# A minibinder on the edge of an SCP domain

The surface covered by this minibinder is the exposed edge of a β-sheet, flanked by helices and loops, on an SCP domain-containing protein from Actinomycetes. The 65-residue binder laid its fourth strand along that edge and rested its second helix alongside.

Target sequence: MSGTPAFADDTDTVVALVNEEREAAGCSPVSVDDELTEAAQGHSRDQAERGEMGHEGSDGSRVGDRATEAGYRWSSVGENVASGTTSATRAMEMWMESSGHRENILNCKFQDIGVAQVDGYWTQDFGKPQ

Starting binder: LIYTDPEEALEEARKLGGDGYVNLPEGYILYFDKNNFIQIKQGDTEVFFRKDDTALYFIEKILKQ

Predicted structure:
Amino acid sequence: MSGTPAFADDTDTVVALVNEEREAAGCSPVSVDDELTEAAQGHSRDQAERGEMGHEGSDGSRVGDRATEAGYRWSSVGENVASGTTSATRAMEMWMESSGHRENILNCKFQDIGVAQVDGYWTQDFGKPQ
Amino acid sequence: LIYTDPEEALEEARKLGGDGYVNLPEGYILYFDKNNFIQIKQGDTEVFFRKDDTALYFIEKILKQ
């Protein structure tokens, strides 16, 4: 067995794929941040409970609000969402096919990432700390 | 009007002060949100900036693509 839990979700795979794309583009890798991960987890859960994909939370929050609430102090923050699959590779493919999503992934100024998936609702939050 | 100069686009968005937005190519819009953060959107993609230089970097990058 690798050193990971036996049934770990595919969010670690998304981070690895993001960092492959970033390396190919000449960016430094992003590091997983617990606070951005908490924000992403909450948003994926909210989307799954409502059955709707989007950036606005049921409480009217946006990614910046959610990152701040989780304790992440940011100078910039971006968010990509996807739904309709539990496959990390498929979610990543969907993001890279879209210019706006791709530009979040390839923003070399981002240093941190949080990724979550709940019932096929993916959230990928990027941040540059204050 | 569609802006192709990042600094002119950001200056115009700042002048609008949240009362409007600036069009960038490829369907991007740029504006200052209710918290006075610089926001850039394209469809279902969202990014916020507190600082001009990080926003300008992002705008320049999307305009080159």

All structures and changes in binding described here came from computation, with nothing measured at the bench. Each design was built on the best one so far, called the baseline, and compared with it.

## The second helix and the strand hairpin

The first design combined Y57N and F58I in the binder's second helix, where Y57 lay against target K109 and F58 against target E103 and N107. Relative to the start, the pair made a far poorer predicted binder. No reliable pose emerged, so the loss of broad aromatic packing is only a plausible explanation.

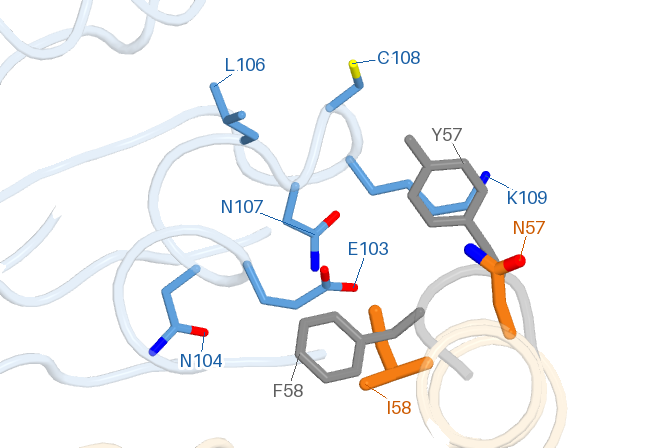
Y57N and F58I near target E103, N107 and K109, with old side chains gray, new ones orange and target residues blue. The close-ups each come from a single predicted structure, whose polar contacts are dashed; the text counts only contacts that most of the models share.

Next came D44H with T54D. D44, in the hairpin loop before the fourth strand, touched target M53 and hydrogen-bonded through its backbone to target H55 and H101. T54, on the helix, leaned on target K128. For predicted binding, the pair was highly beneficial and became the baseline. H44 kept the same contacts, while D54 formed salt bridges with target K109 and K128. An acid suits two lysines, though this design alone could not assign the credit.

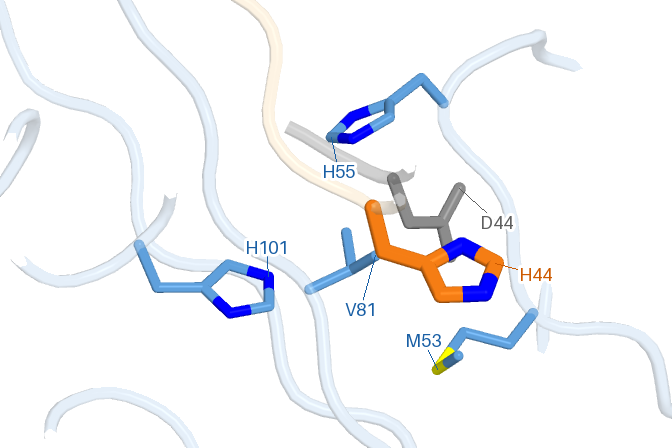
D44H beside target M53, H55, V81 and H101.

Q42T, in the third strand, replaced a glutamine that hydrogen-bonded to target S99 and the backbone of target G100. Computed affinity was conserved, and the baseline stayed. The shorter threonine only grazed G100, suggesting that those bonds added little over bonds to water.

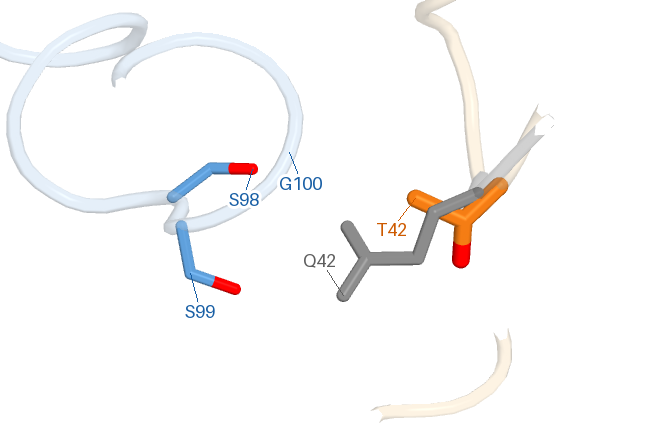
Q42T near target S98, S99 and G100.

F48D removed a fourth-strand ring nestled among target R62, V63, W74 and V77. It made a poorer binder in the model. Aspartate kept the backbone pairing with V77, touched W74 and hydrogen-bonded to the backbone of target G64, but probably paid for bringing a charge into a largely nonpolar spot.

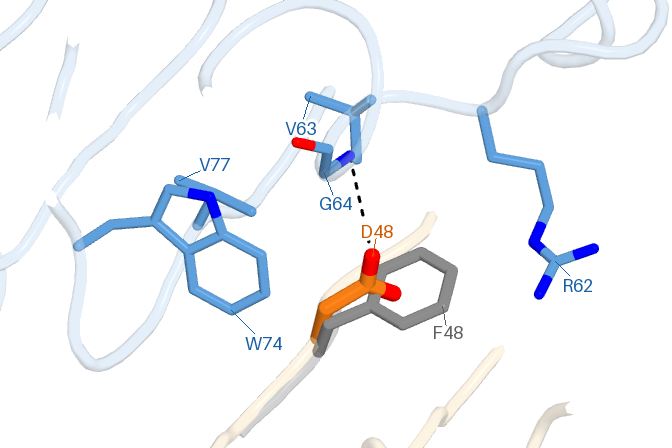
F48D among target R62, V63, G64, W74 and V77.

K41E and K61R arrived together. Binder K41 sat near the similarly positive target R62, while binder K61 made a salt bridge with target E103 and a hydrogen bond to the backbone of target L106. The pair was beneficial for predicted binding and was carried forward. E41 only brushed R62, and R61 lay against E103 with the bridge intact. Relief of charge repulsion may have helped, but neither substitution was tested alone.

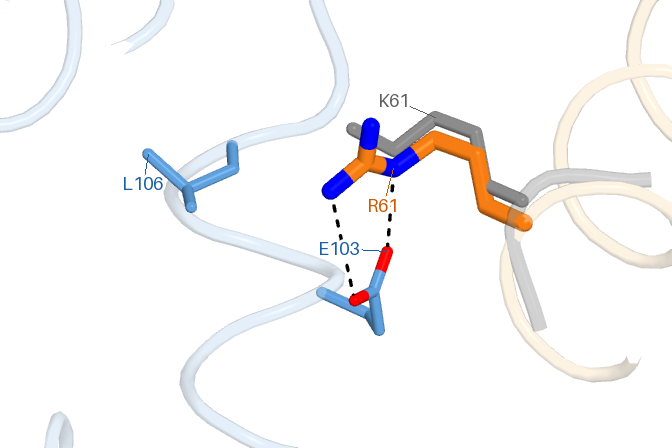
K61R beside target E103 and L106.

## The paired strand and its flanking loops

The next design joined V47I to R50Y. Binder V47 sat over target G78, and binder R50, just past the fourth strand, rested on target W74 and S75 and hydrogen-bonded to the backbone of each. Expected affinity was severely compromised. I47 reached target F110 as well, while Y50 held S75 but lost W74. Crowding at position 47 or the lost tryptophan contacts could have been responsible.

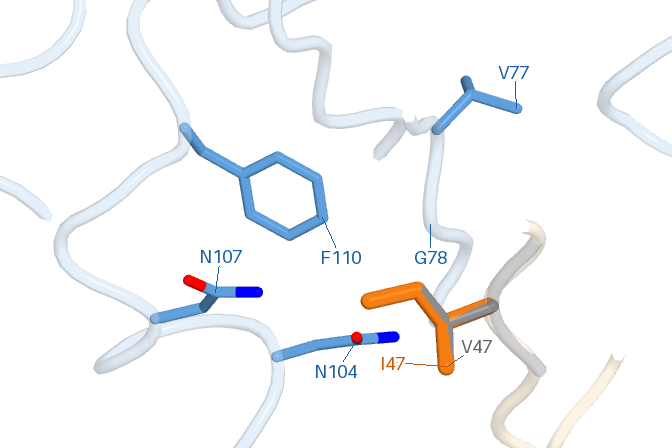
V47I near target V77, G78, N104 and F110.

Q42F with R50L replaced both the glutamine bonded to target S99 and G100 and the arginine lying along target W74. Relative to the baseline, this made a much poorer predicted binder. F42 scarcely met the target, and L50 kept its packing but lost the hydrogen bond to the W74 backbone. Since the glutamine's bonds had seemed dispensable, suspicion falls on losing arginine, although a bulky F42 could carry its own cost.

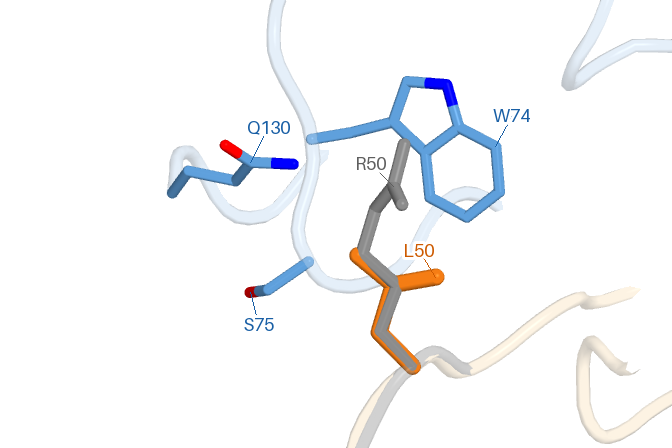
R50L beside target W74, S75 and Q130.

H44D restored the original loop residue in place of a histidine touching target M53 and V81. For modelled binding it was inconsequential, and H44 stayed. Aspartate gave up V81 but kept the backbone bonds to target H55 and H101. This points to T54D as the source of the earlier large gain.

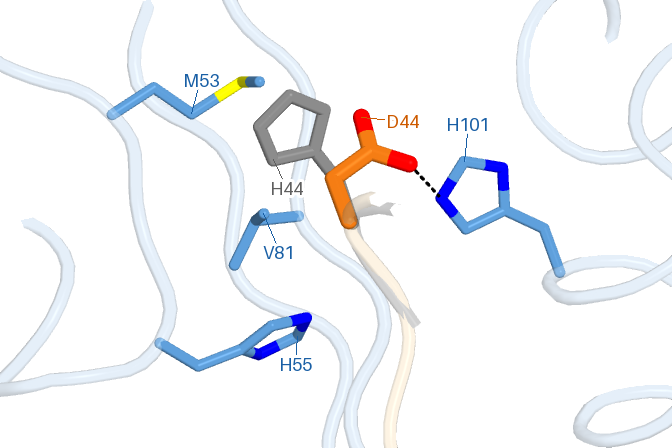
H44D among target M53, H55, V81 and H101.

T45I was paired with R61K. Binder T45 packed against target G100 and H101 and hydrogen-bonded to the latter, while binder R61 bridged to target E103. Predicted affinity was compromised. I45 added contact with target N104 but lost the bonds to H101, and binder Y28 and Q42 lost their hydrogen bonds to the target too. K61 kept the salt bridge. The missing hydroxyl is a plausible cause, though the return to lysine may have contributed.

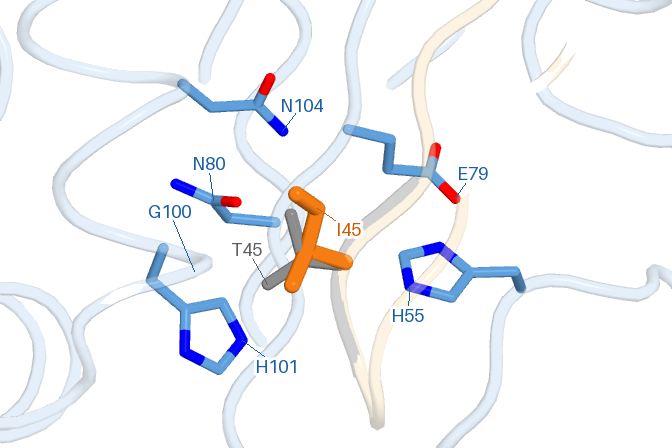
T45I near target H55, G100, H101 and N104.

Another design combined R50Y and D54F, replacing the arginine on target W74 and the aspartate bridging target K109 and K128. The result was a far poorer binder by prediction. Y50 again let go of W74, and F54 touched target S75 and K128 with no charge to offer the lysines. Either loss could have mattered.

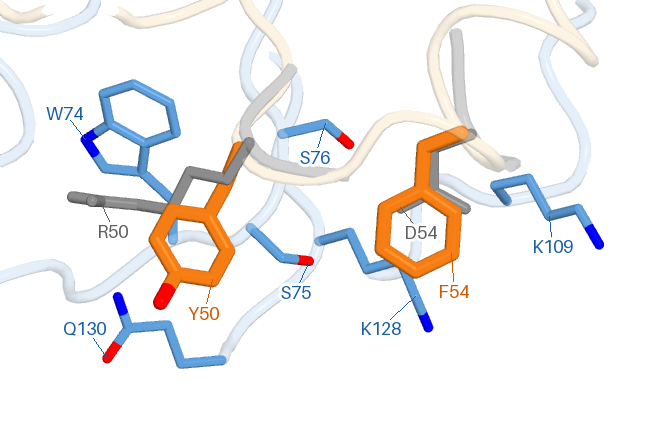
R50Y and D54F near target W74, S75, K109 and K128.

## The middle of the paired strand

E46L changed a well-connected residue. Its glutamate touched target H55 and V63 and formed a salt bridge with target R62, while its backbone bonded to target E79 and N104. For predicted binding, the substitution was very harmful. The variant could not be placed with confidence, but the result suggests that pairing with R62 outweighed any repulsion from the nearby acid E79.

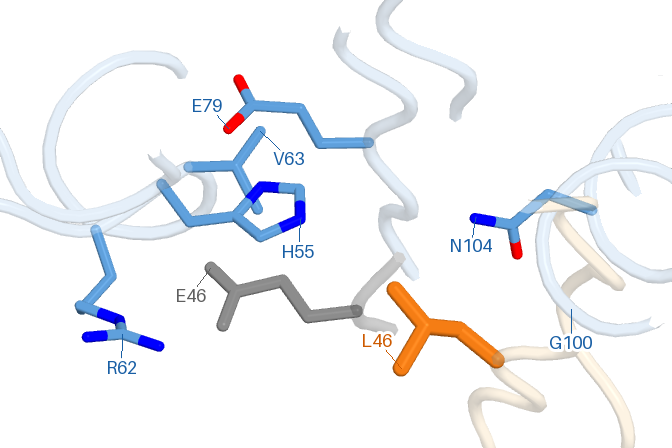
E46L, laid onto the earlier design's pose, near target H55, R62, V63 and E79.

F48V shrank the side chain lying among target R62, V63, W74 and V77. Computed affinity improved, and this became the baseline. Valine kept W74 and V77, while binder E41 gained a salt bridge with R62 and binder E46 now packed against that arginine. A small, strand-favoring side chain probably left R62 room to meet the acids while, unlike aspartate, keeping the spot nonpolar.

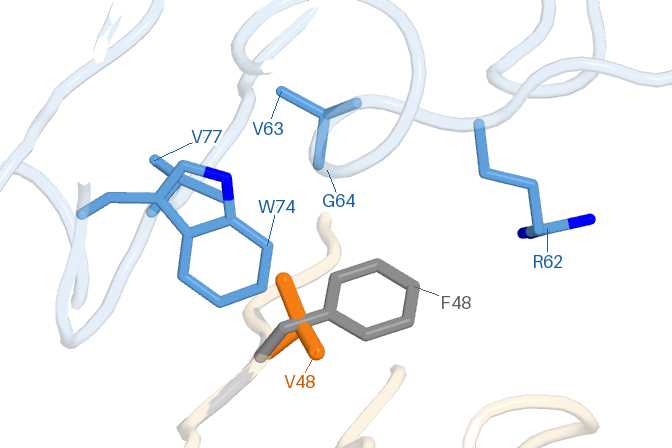
F48V among target R62, V63, W74 and V77.

T45D with V48F altered the threonine bonded to target H101 and the valine touching target W74 and V77. Together they made a much poorer predicted binder. D45 lost the hydrogen bonds to H101, and F48 returned to target R62 and V63 as binder E41 lost its salt bridge. Undoing the valine's benefit likely explains part of the drop, and the aspartate may have added to it.

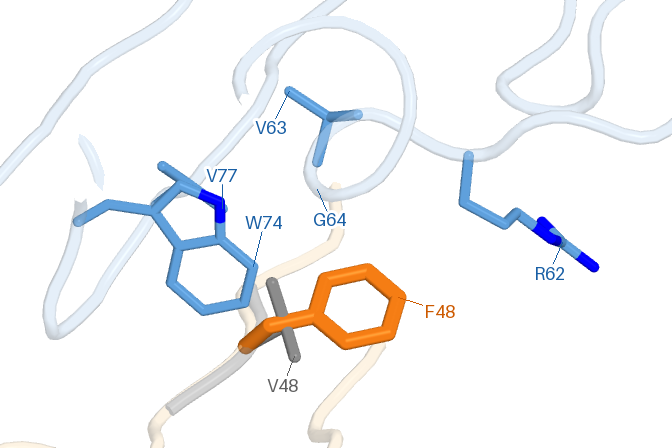
V48F among target R62, V63, W74 and V77.

## Around the strand pair

H44L put leucine where histidine touched target M53 and V81. It was inconsequential for expected binding and was not kept. Leucine touched both residues and preserved the backbone bonds to target H55 and H101. With three very different side chains performing alike, this position seemed to work mainly through its backbone.

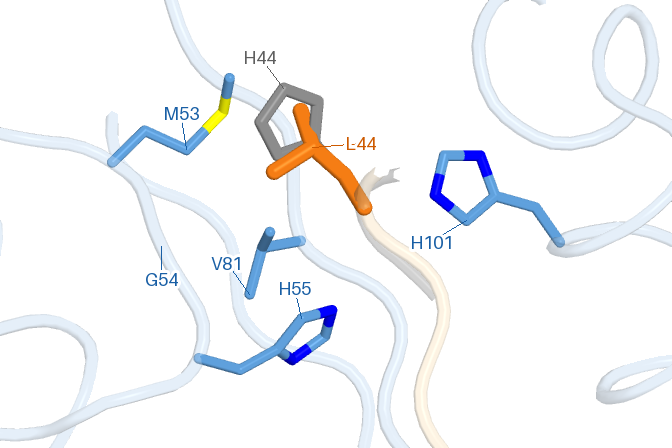
H44L beside target M53, H55, V81 and H101.

Y57S removed the helix tyrosine resting on target K109. Modelled affinity was compromised. Serine hydrogen-bonded to that lysine, but an exposed polar bond was probably a poor trade for a ring lying along its hydrocarbon chain.

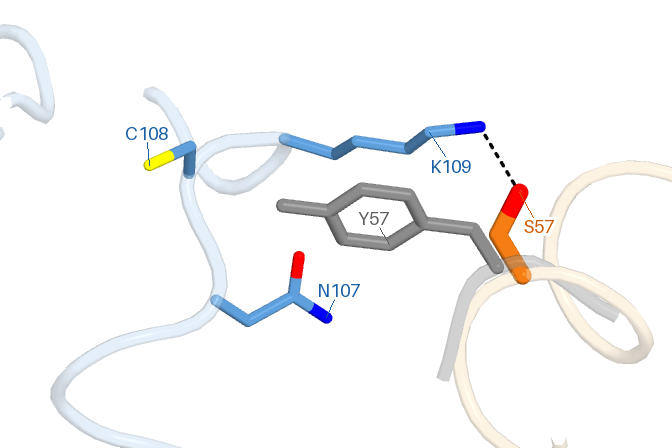
Y57S near target N107, C108 and K109.

V47F enlarged the residue sitting over target G78. Relative to the baseline, it made a far poorer predicted binder. The ring left G78 for target G100, E103 and N104, and binder T45 traded its bonds with target H101 for bonds with target E79 and N80. The space above the glycine was likely too small for a ring.

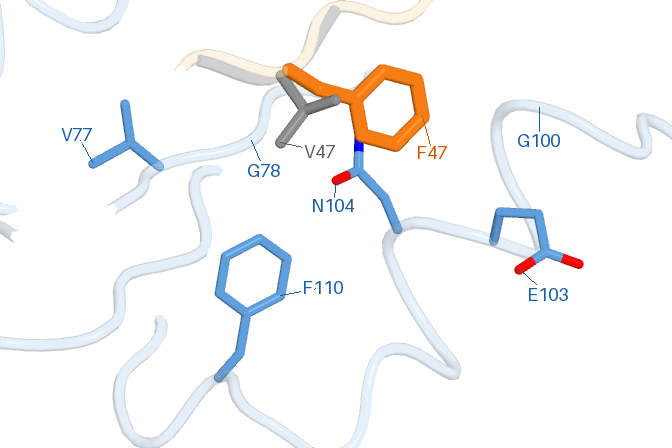
V47F near target G78, G100, E103 and N104.

V48Y replaced the valine against target W74 and V77. For computed binding, it was harmful. Tyrosine spread onto target R62 and V63, binder E41 lost its salt bridge, and binder H44 lost contact with target V81. Like phenylalanine, it seemed to get in the arginine's way.

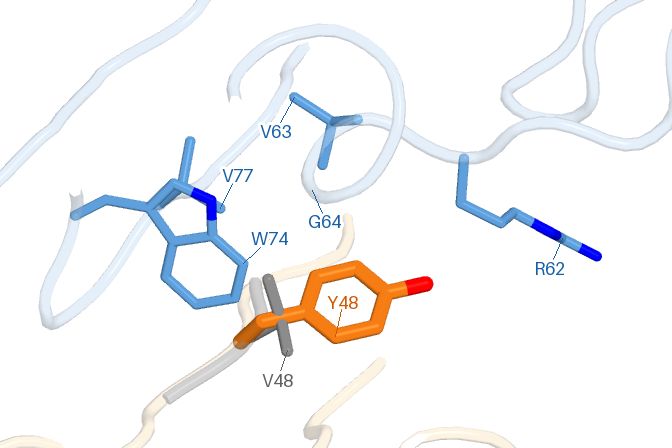
V48Y among target R62, V63, W74 and V77.

## The whole interface

The best design carried K41E, D44H, F48V, T54D and K61R. Its interface was modelled with confidence, and it was predicted to bind far better than the start.

Final binder: LIYTDPEEALEEARKLGGDGYVNLPEGYILYFDKNNFIQIEQGHTEVVFRKDDDALYFIERILKQ

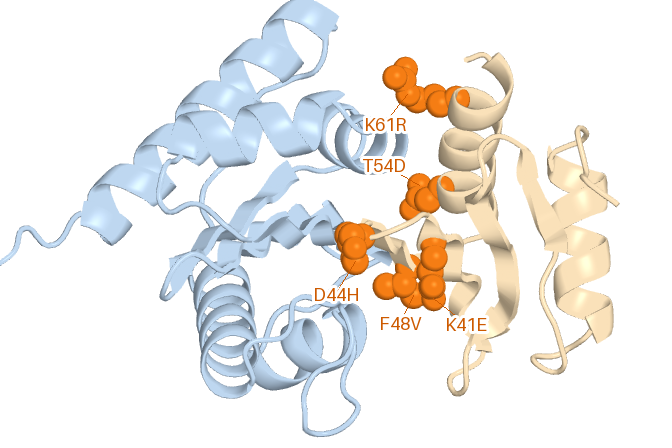
The final complex, with the target pale blue, the binder pale orange and side chains that differ from the start as orange spheres.

The predictions favor a binder that pairs its backbone with target S75, V77 and E79. Along that strand they prefer compact nonpolar valines at binder positions 47 and 48, and glutamate at 46 facing target R62. On the helix, they favor aspartate at 54 between target K109 and K128, and tyrosine at 57 against K109.

Evidence from paired substitutions, which is less certain, supports binder T45 for its bonds to target H101 and binder R50 for its hold on target W74, along with binder E41, F58 and R61. Position 44 was tolerant, and 42 accepted threonine. The predictions argue against rings at 47 or 48, an acid at 48, nonpolar replacements for the acids at 46 and 54, and stripping the aromatic side chains from the helix.